# Shaping a nanobody against a Pseudomonas LuxR family regulator

The binder, a nanobody, covers a largely nonpolar helical surface and neighbouring loops on its target, a LuxR family transcriptional regulator from Pseudomonas. All structures here are computed, so read every binding effect as a prediction, not a measurement.

Target sequence: MALAARLTGREVTVARLVAQGLSSKRIARELGISDLTVRKHRENVLRKLELCDTAHVAVCWPLIARVLQSDAAADPTIF

Starting nanobody: QVQLQESGGGLVQPGGSLRLSCAASGLSPGFRPMSWYRQAPGKERELVATTIGGGVLIQYADSVKGRFTISRDNAKNTVSLQMNSLKPEDTAVYYCNLIQLRSSRLEDYWGQGTQVTVSS

Co-folded model of the target and the binder:
């Protein structure tokens, strides 16, 4: 059984803001981190969720959010 | 065409185990959450477990946590549900569900179901 790579707390936050339509620069400003760091989190989110396009995060977000709310597997304190 | 085929259902005594499998074919690459649902007589269909991203996100119904394990076999496009410590209230038809992203839309696909009966 392969070890599952969970979303980190920062990756969950970035995913939520991407789903709301914010650009990486706006997200960087909101979170007080660099635009490059936001892009890295976004790319990790896309890879982990098997998405190929940032625009698809919004389309898939209702399902992703429902699963996030129900399980400690997305708990950021573990990573 | 997407096709889902469940297997592994049957009759088992309380405390027993079963392993359900769902083989999927006709899939598009990418985002493909897979789930198990169940429907007992006289009840609405309910979520049992979901896996996204090959285990990146996993959800279980409270009633099955610690007893059931969902897993996905990346090489075979299959999802499995290991069901341990089975109870009579687990008796239901179990359905495989697949969601995939096509043309910016989520599309649901369902198997025909497999009966699980837990009885003395």
């Amino acid at each position: 059984m392969a070890l599952a790579a969970r979303l980190t707390g920062r990756e969950v936050t970035v995913a939520r803001l991407v789903a709301q339509g914010l650009s990486s620069k706006r997200i960087a400003r909101e979170l007080g981190i660099s635009d490059l760091t936001v892009r890295k989190h976004r790319e990790n989110v896309l890879r982990k969720l098997e998405l190929c396009d940032t625009a698809h995060v919004a389309v898939c977000w209702p399902l992703i959010a429902r699963v996030l709310q129900s399980d400690a597997a997305a708990d950021p304190t573990i990573f | 065409q997407v096709q889902l085929q469940e297997s592994g259902g049957g009759l088992v005594q309380p405390g027993g185990s079963l392993r359900l499998s769902c083989a999927a074919s006709g899939l598009s690459p990418g985002f493909r959450p897979m789930s198990w649902y169940r429907q007992a007589p006289g009840k609405e269909r309910e979520l049992v477990a979901t896996t996204i991203g090959g285990g990146v996100l996993i959800q279980y119904a409270d009633s099955v946590k610690g007893r059931f394990t969902i897993s996905r076999d990346n090489a075979k496009n299959t999802v499995s549900l290991q069901m341990n410590s089975l109870k009579p209230e687990d008796t239901a038809v179990y359905y495989c569900n697949l969601i995939q992203l096509r043309s910016s839309r989520l599309e649901d696909y369902w198997g025909q179901g497999t009966q699980v009966t837990v009885s003395s």

Numbering runs sequentially along each chain, not by an antibody scheme. At the start, the binder's Phe31 lies against target Leu51, Cys60, Leu63 and Ile64, and its backbone hydrogen-bonds to that of target Glu50. Binder Arg72, in the framework, forms a salt bridge with the same glutamate. Each step modifies the working design, the best so far, and is compared with it.

## Step 1

Do G30Y, F31Y and V56G improve or worsen binding?

Prediction: They worsen it greatly.

No reliable binding pose emerges. In CDR1, Tyr31 would bring a hydroxyl among nonpolar target residues, while Tyr30 adds bulk next door. In CDR2, Gly56 removes the side chain that met target Arg6, Leu7 and Lys48. Any could be responsible.

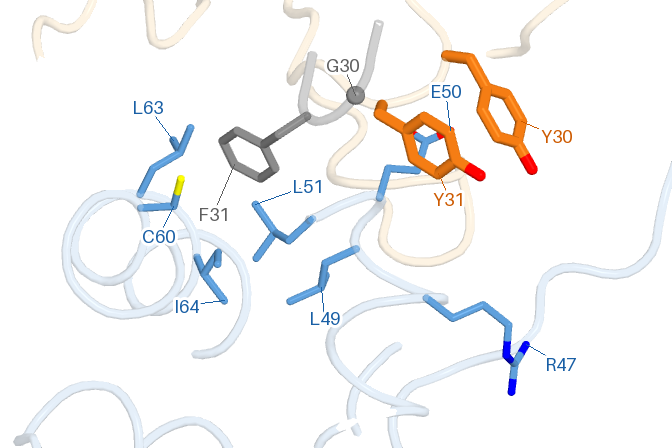
F31Y and G30Y laid onto the earlier pose near target Glu50, Leu51 and Ile64, with old side chains gray, new ones orange and target residues blue. In every panel, a dashed line is a polar contact in that particular model; the text goes by what most predictions agree on, which may be fewer bonds.

## Step 2

In what direction, if any, would G30S and F31L move binding?

Prediction: Steeply downward.

Again the binder's placement is uncertain. Leucine stays nonpolar but may fill less of the ring's space. Losing Gly30, which only grazed target Glu50, may also restrict the loop's backbone.

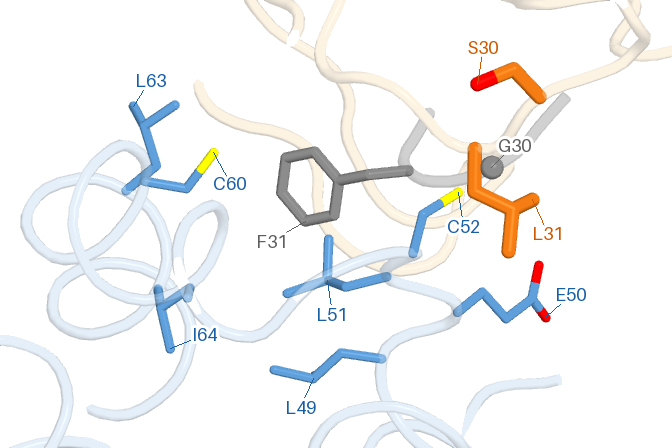
F31L and G30S near target Glu50, Leu51 and Ile64.

## Step 3

After F31V, Q59F and S104Q, how well does the nanobody bind?

Prediction: Probably far less well.

The model finds no convincing complex. Valine is much shorter than Phe31, and Phe59 cannot make the glutamine's hydrogen bond to target Ser70. Binder Ser104 only brushed target His56 and Val59.

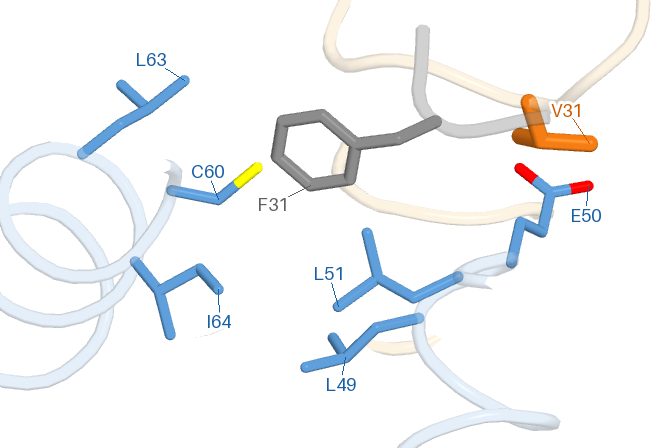
F31V laid onto the earlier pose near target Leu51, Cys60 and Leu63.

## Step 4

With G30H, I58Y and L106Y, would the binder lose grip?

Prediction: Yes, its grip would loosen drastically.

All three add bulk, and no dependable pose results. Gly30 and Ile58 had marginal contacts, whereas Leu106, in CDR3, rested on target Cys60, where tyrosine may fit poorly.

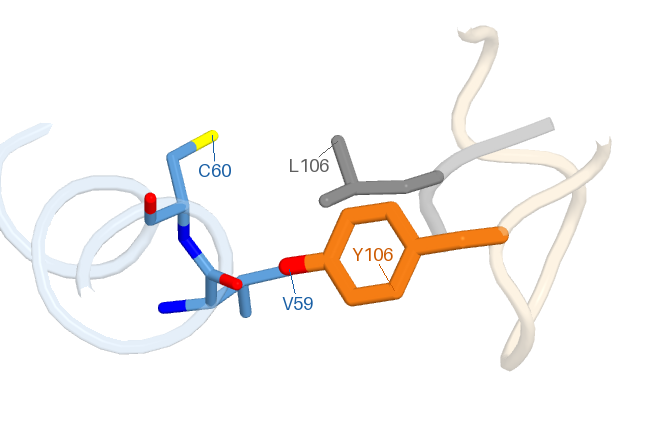
L106Y laid onto the earlier pose beside target Val59 and Cys60.

## Step 5

How would you rate Q100E with D108N for affinity: positive, negative or null?

Prediction: Strongly negative, most likely.

The pair relocates a negative charge within CDR3, and the pose becomes uncertain. Neither original residue touched the target steadily, so contacts do not explain this.

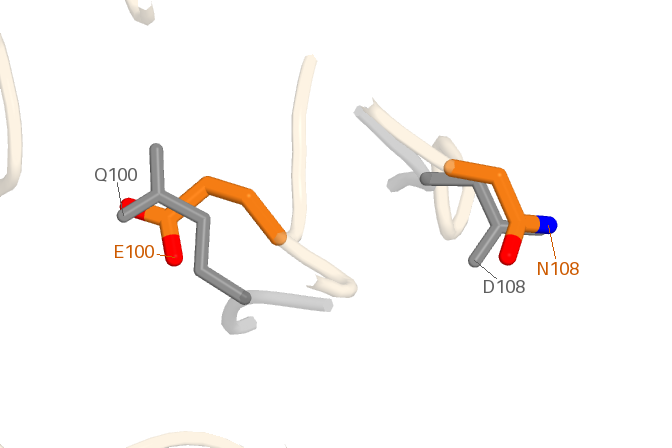
Q100E and D108N laid onto the earlier pose, with no target residue close enough to draw.

## Step 6

Do P33V and G54K improve or worsen binding?

Prediction: They improve it.

Val33 touches target Leu63 less than proline did, and Lys54 just reaches target Glu50. Elsewhere, binder Phe31 gains target Leu49, Ile52 gains Ile64, and Ile99 gains Leu63. Better nonpolar seating may explain the benefit, perhaps helped by a positive charge near the glutamate. Both substitutions enter the working design.

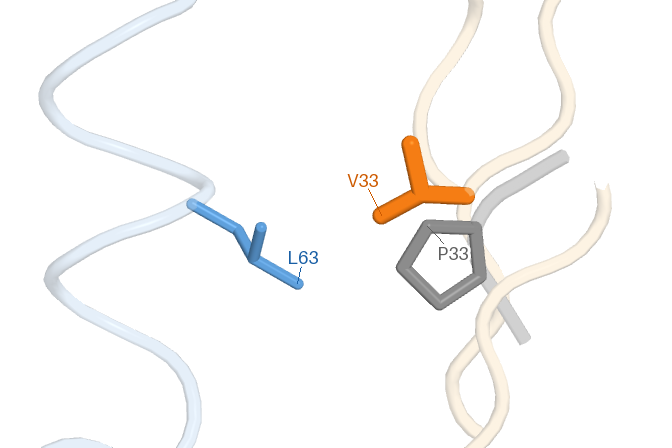
P33V beside target Leu63.

## Step 7

Which way, if any, would I52M and Q100T move binding?

Prediction: Downward.

Met52 keeps the isoleucine's contacts with target Ile64 and Val67 and adds Leu49 and Leu63. However, binder Phe31 loses Ile64, suggesting that the two side chains compete here. Position 100 still has no steady contact.

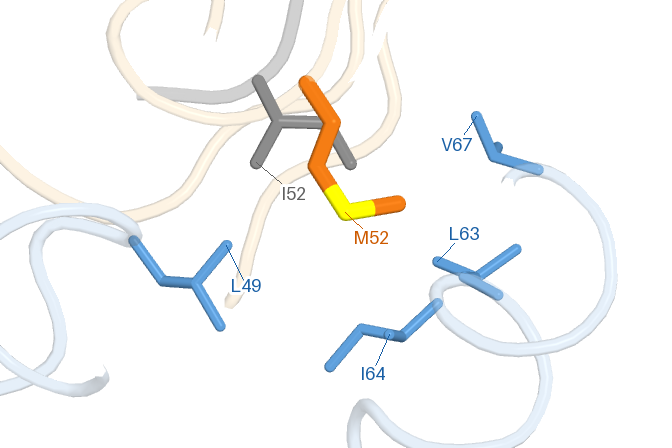
I52M among target Leu49, Leu63, Ile64 and Val67.

## Step 8

How well does the nanobody bind after F31R, L57Q and L101T?

Prediction: Probably much less well.

No trustworthy pose remains. Arg31 would put a charge in the nonpolar patch. Polar residues also replace binder Leu57, which met target Leu7 and Leu68, and Leu101, which met His56 and Cys60.

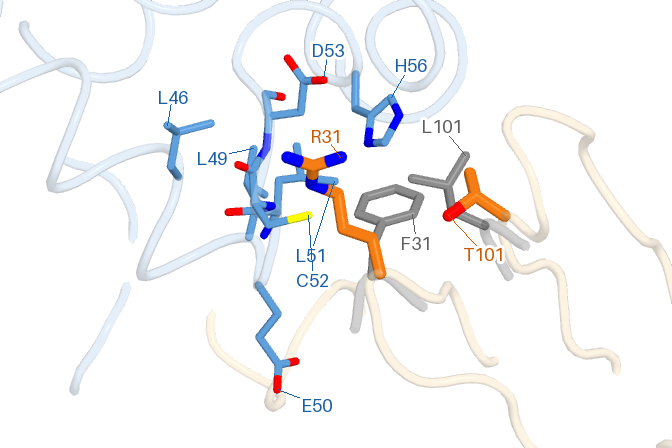
F31R and L101T laid onto the earlier pose near target Leu49, Leu51 and His56.

## Step 9

Would V33I and G55S cost the binder grip?

Prediction: Yes, its grip would loosen.

Ile33 presses on target Leu63 more fully than valine, but binder Phe31 loses that contact, possibly through crowding. Ser55, like the glycine, only skims target Arg6.

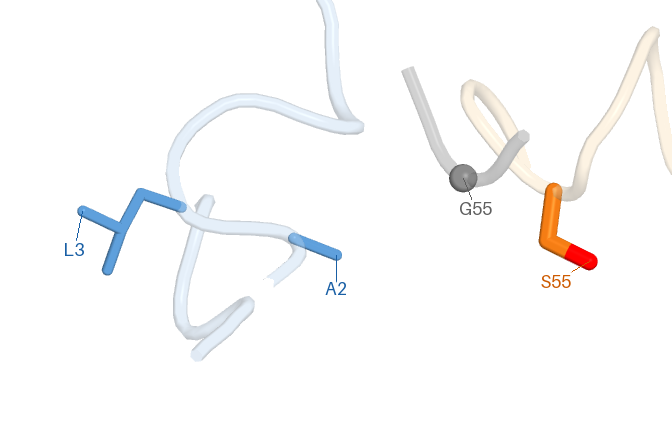
G55S near target Ala2 and Leu3.

## Step 10

Are T50D, I52M and I58T together positive, negative or null for affinity?

Prediction: Negative, most likely.

Binder Thr50 hardly met the target, whereas Asp50 forms a salt bridge with target Arg66. Thr58 remains peripheral. Met52 spreads across the nonpolar patch as in step 7, and binder Phe31 again loses target Ile64, which may outweigh the new charge pair.

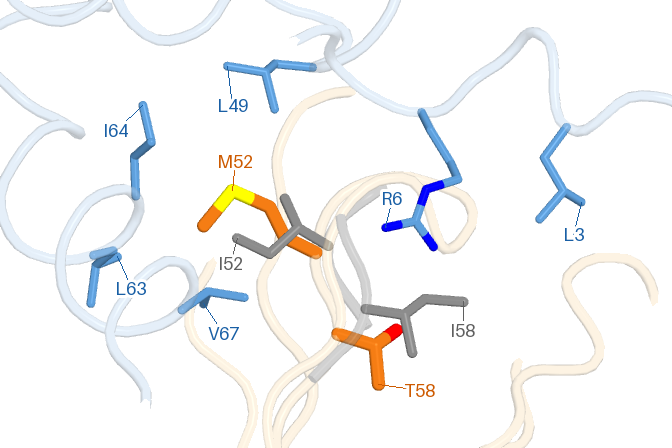
I52M and I58T near target Leu49, Leu63, Ile64 and Val67.

## Step 11

Do L57I and I58T improve or worsen binding?

Prediction: They improve it.

Ile57 keeps the leucine's contacts with target Leu7 and Leu68, while Thr58 has no steady partner. Elsewhere, binder Val33 settles onto target Leu63, Thr50 onto Val67, and Lys54 onto Glu50. The gain may therefore come from repositioning the loops. Both substitutions carry forward.

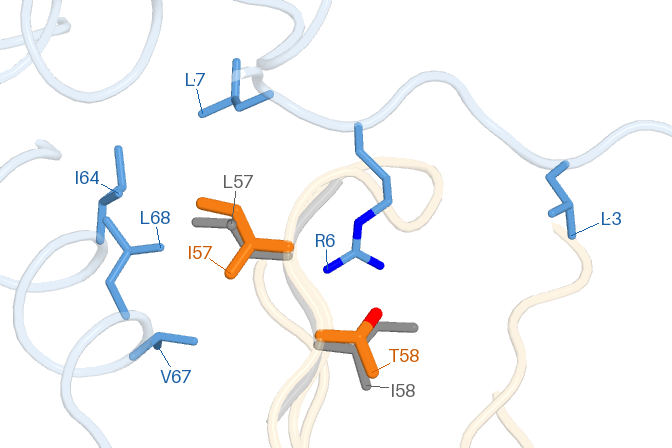
L57I and I58T near target Arg6, Leu7, Val67 and Leu68.

## Step 12

In what direction, if any, would R32N and I99Y move binding?

Prediction: Sharply downward.

Tyr99 keeps the isoleucine's contact with target Leu63 but loses Phe79, and binder Lys54 slips off target Glu50. Position 32 has no steady contact before or after. These modest changes do not readily explain so large a drop.

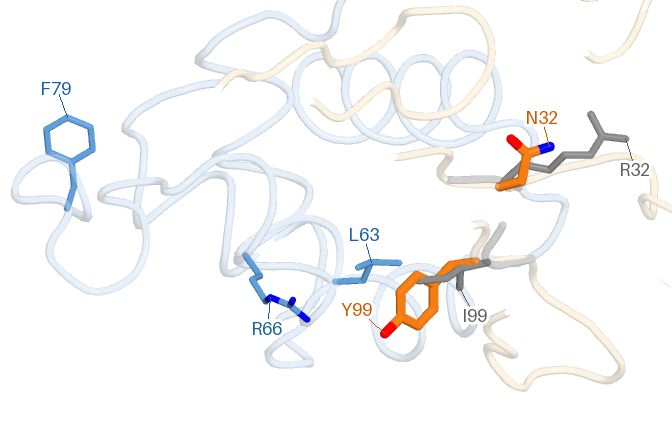
I99Y and R32N with target Leu63, Arg66 and Phe79.

## Step 13

After I99N and L106F, how well does the nanobody bind?

Prediction: Probably far less well.

The complex is no longer modelled reliably. Asn99 offers a polar amide where isoleucine met target Leu63 and Phe79. Phe106 may be too bulky for the leucine's place against target Val59 and Cys60.

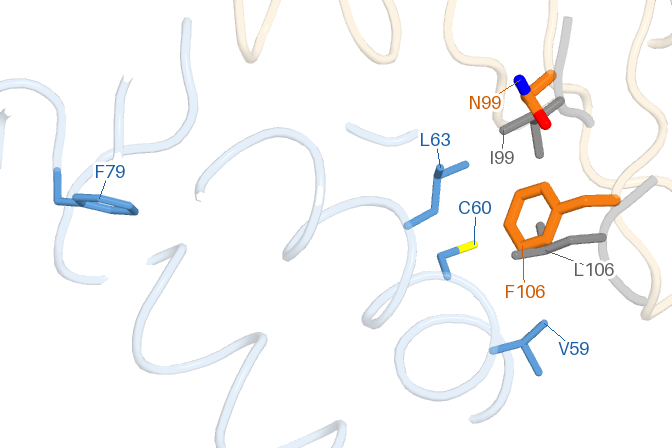
L106F and I99N near target Val59, Cys60, Leu63 and Phe79.

## Step 14

With T50D, I52M and I99Y, would the binder lose grip?

Prediction: No, its grip would tighten.

Asp50 retains target Val67 and pairs with Arg66, which also gains a hydrogen bond from binder Tyr37 and contact with Leu47, both framework residues. Tyr99 holds target Leu63 but not Phe79. Met52 adds target Leu49 and Leu68 to Ile64 and Val67, this time without taking Ile64 from binder Phe31.

Each substitution appeared earlier in a losing variant, so context evidently matters. Relative to step 10, this design also has Ile57 and Tyr99, either of which might alter the fit. All three substitutions join the working design.

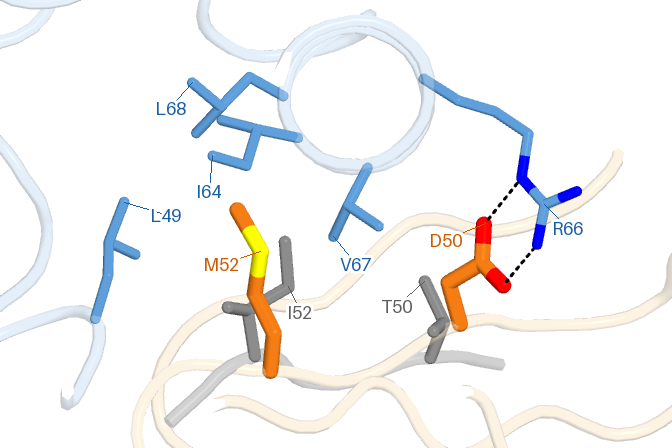
I52M and T50D near target Leu49, Ile64, Arg66, Val67 and Leu68.

## Step 15

How would you rate F31L with R105W for affinity: positive, negative or null?

Prediction: Strongly negative, most likely.

No credible pose is found. Binder Arg105 had no steady contact, so suspicion falls on losing the Phe31 ring from the nonpolar patch, though the bulky tryptophan could contribute.

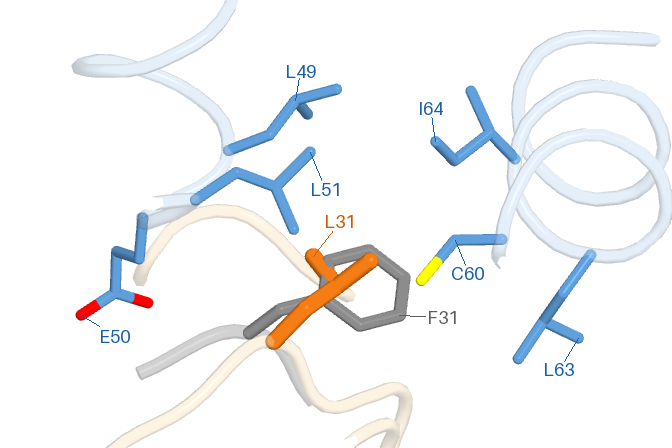
F31L laid onto the earlier pose near target Leu49, Leu51 and Ile64.

## Step 16

Do the reversions D50T and I57L improve or worsen binding?

Prediction: They worsen it greatly.

Leu57 sits more firmly on target Leu7, Val67 and Leu68 than isoleucine did. But uncharged Thr50 loses the salt bridge to target Arg66, and binder Tyr37 and Leu47 release that arginine too. Dismantling this cluster is the likelier cause.

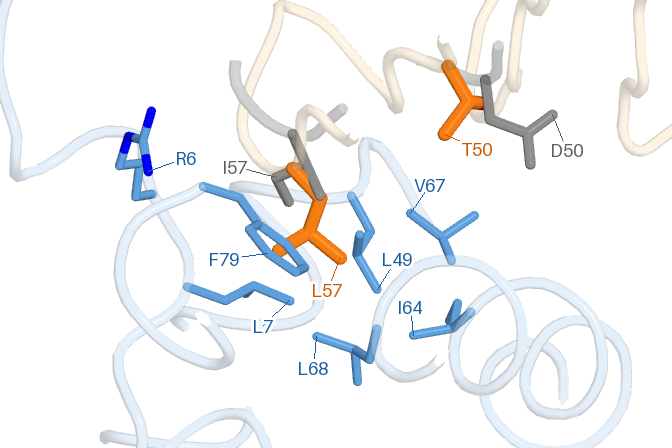
I57L and D50T near target Leu7, Val67 and Leu68.

## Step 17

Which way, if any, would V33I, G53S and R105K move binding?

Prediction: Downward.

Ser53 hydrogen-bonds to the backbone of target Lys48, which glycine only grazed. Ile33 keeps target Leu63 and Val67, and position 105 still lacks a steady partner. Binder Phe31 loses target Leu49, so, as in step 9, Ile33 may be disturbing the ring.

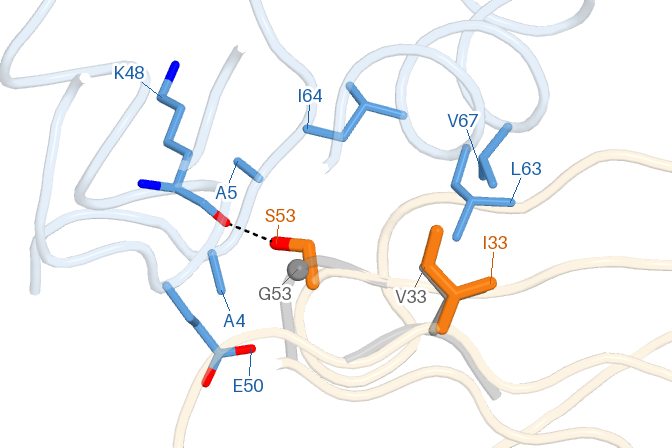
V33I and G53S near target Lys48, Leu63 and Val67.

## Step 18

How well does the nanobody bind after G30F, S104E and L106F?

Prediction: Probably much less well.

The model cannot place it with confidence. Glu104 replaces a small serine that now hydrogen-bonds to target His56. Rings replace Gly30, beside target Glu50, and Leu106, against Val59, Cys60 and Leu63. Crowding is plausible at any of these sites.

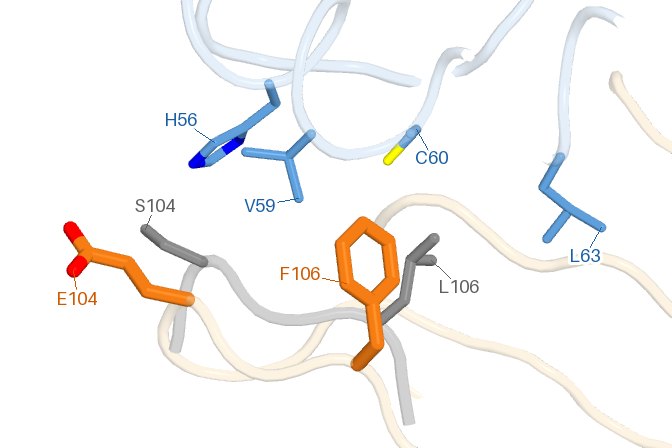
L106F and S104E laid onto the earlier pose near target His56, Val59, Cys60 and Leu63.

## Step 19

Would G30D, L101F and S104R cost the binder grip?

Prediction: Yes, its grip would loosen severely.

No dependable pose emerges. Asp30 could repel target Glu50, Phe101 enlarges a side chain already against target His56 and Cys60, and Arg104 may disrupt the hydrogen bond to His56.

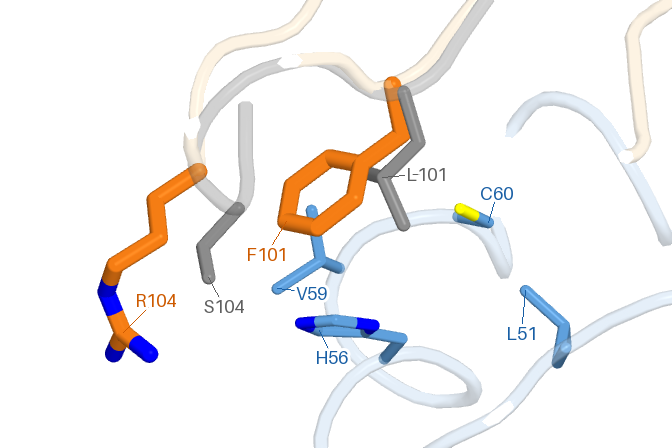
L101F and S104R laid onto the earlier pose near target His56, Val59 and Cys60.

## The resulting design

The best design comes from step 14 and carries P33V, T50D, I52M, G54K, L57I, I58T and I99Y. It is predicted to bind far better than the start, with a confidently modelled interface.

Resulting nanobody: QVQLQESGGGLVQPGGSLRLSCAASGLSPGFRVMSWYRQAPGKERELVADTMGKGVITQYADSVKGRFTISRDNAKNTVSLQMNSLKPEDTAVYYCNLYQLRSSRLEDYWGQGTQVTVSS

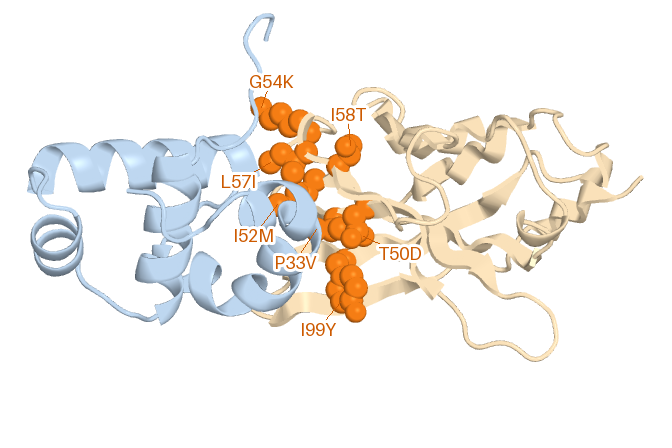
The whole final complex, with the target pale blue, the binder pale orange and side chains that differ from the start as orange spheres.

## What this target wants

Substitutions always came in groups, so individual preferences are inferred. The predictions favor phenylalanine at binder position 31, against target Leu49, Leu51, Cys60, Leu63 and Ile64. Its neighbours should be nonpolar and leave it room: valine at 33, and methionine at 52 in the company of Ile57 and Tyr99. Leucines at 101 and 106 cover the area around target Cys60, and Val56 meets the target's N-terminal loop.

Around this core, the predictions favor complementary polar groups. Binder Asp50, supported by Tyr37, Leu47 and Gln59, engages target Arg66. Binder Arg72 and Lys54 meet target Glu50, and the small Ser104 hydrogen-bonds to target His56.

They argue against replacing binder Gly30 or Phe31, enlarging Val33, or putting rings at 101 or 106, since every variant that did so fared worse. Above all, avoid gaining a contact at the expense of Phe31's packing.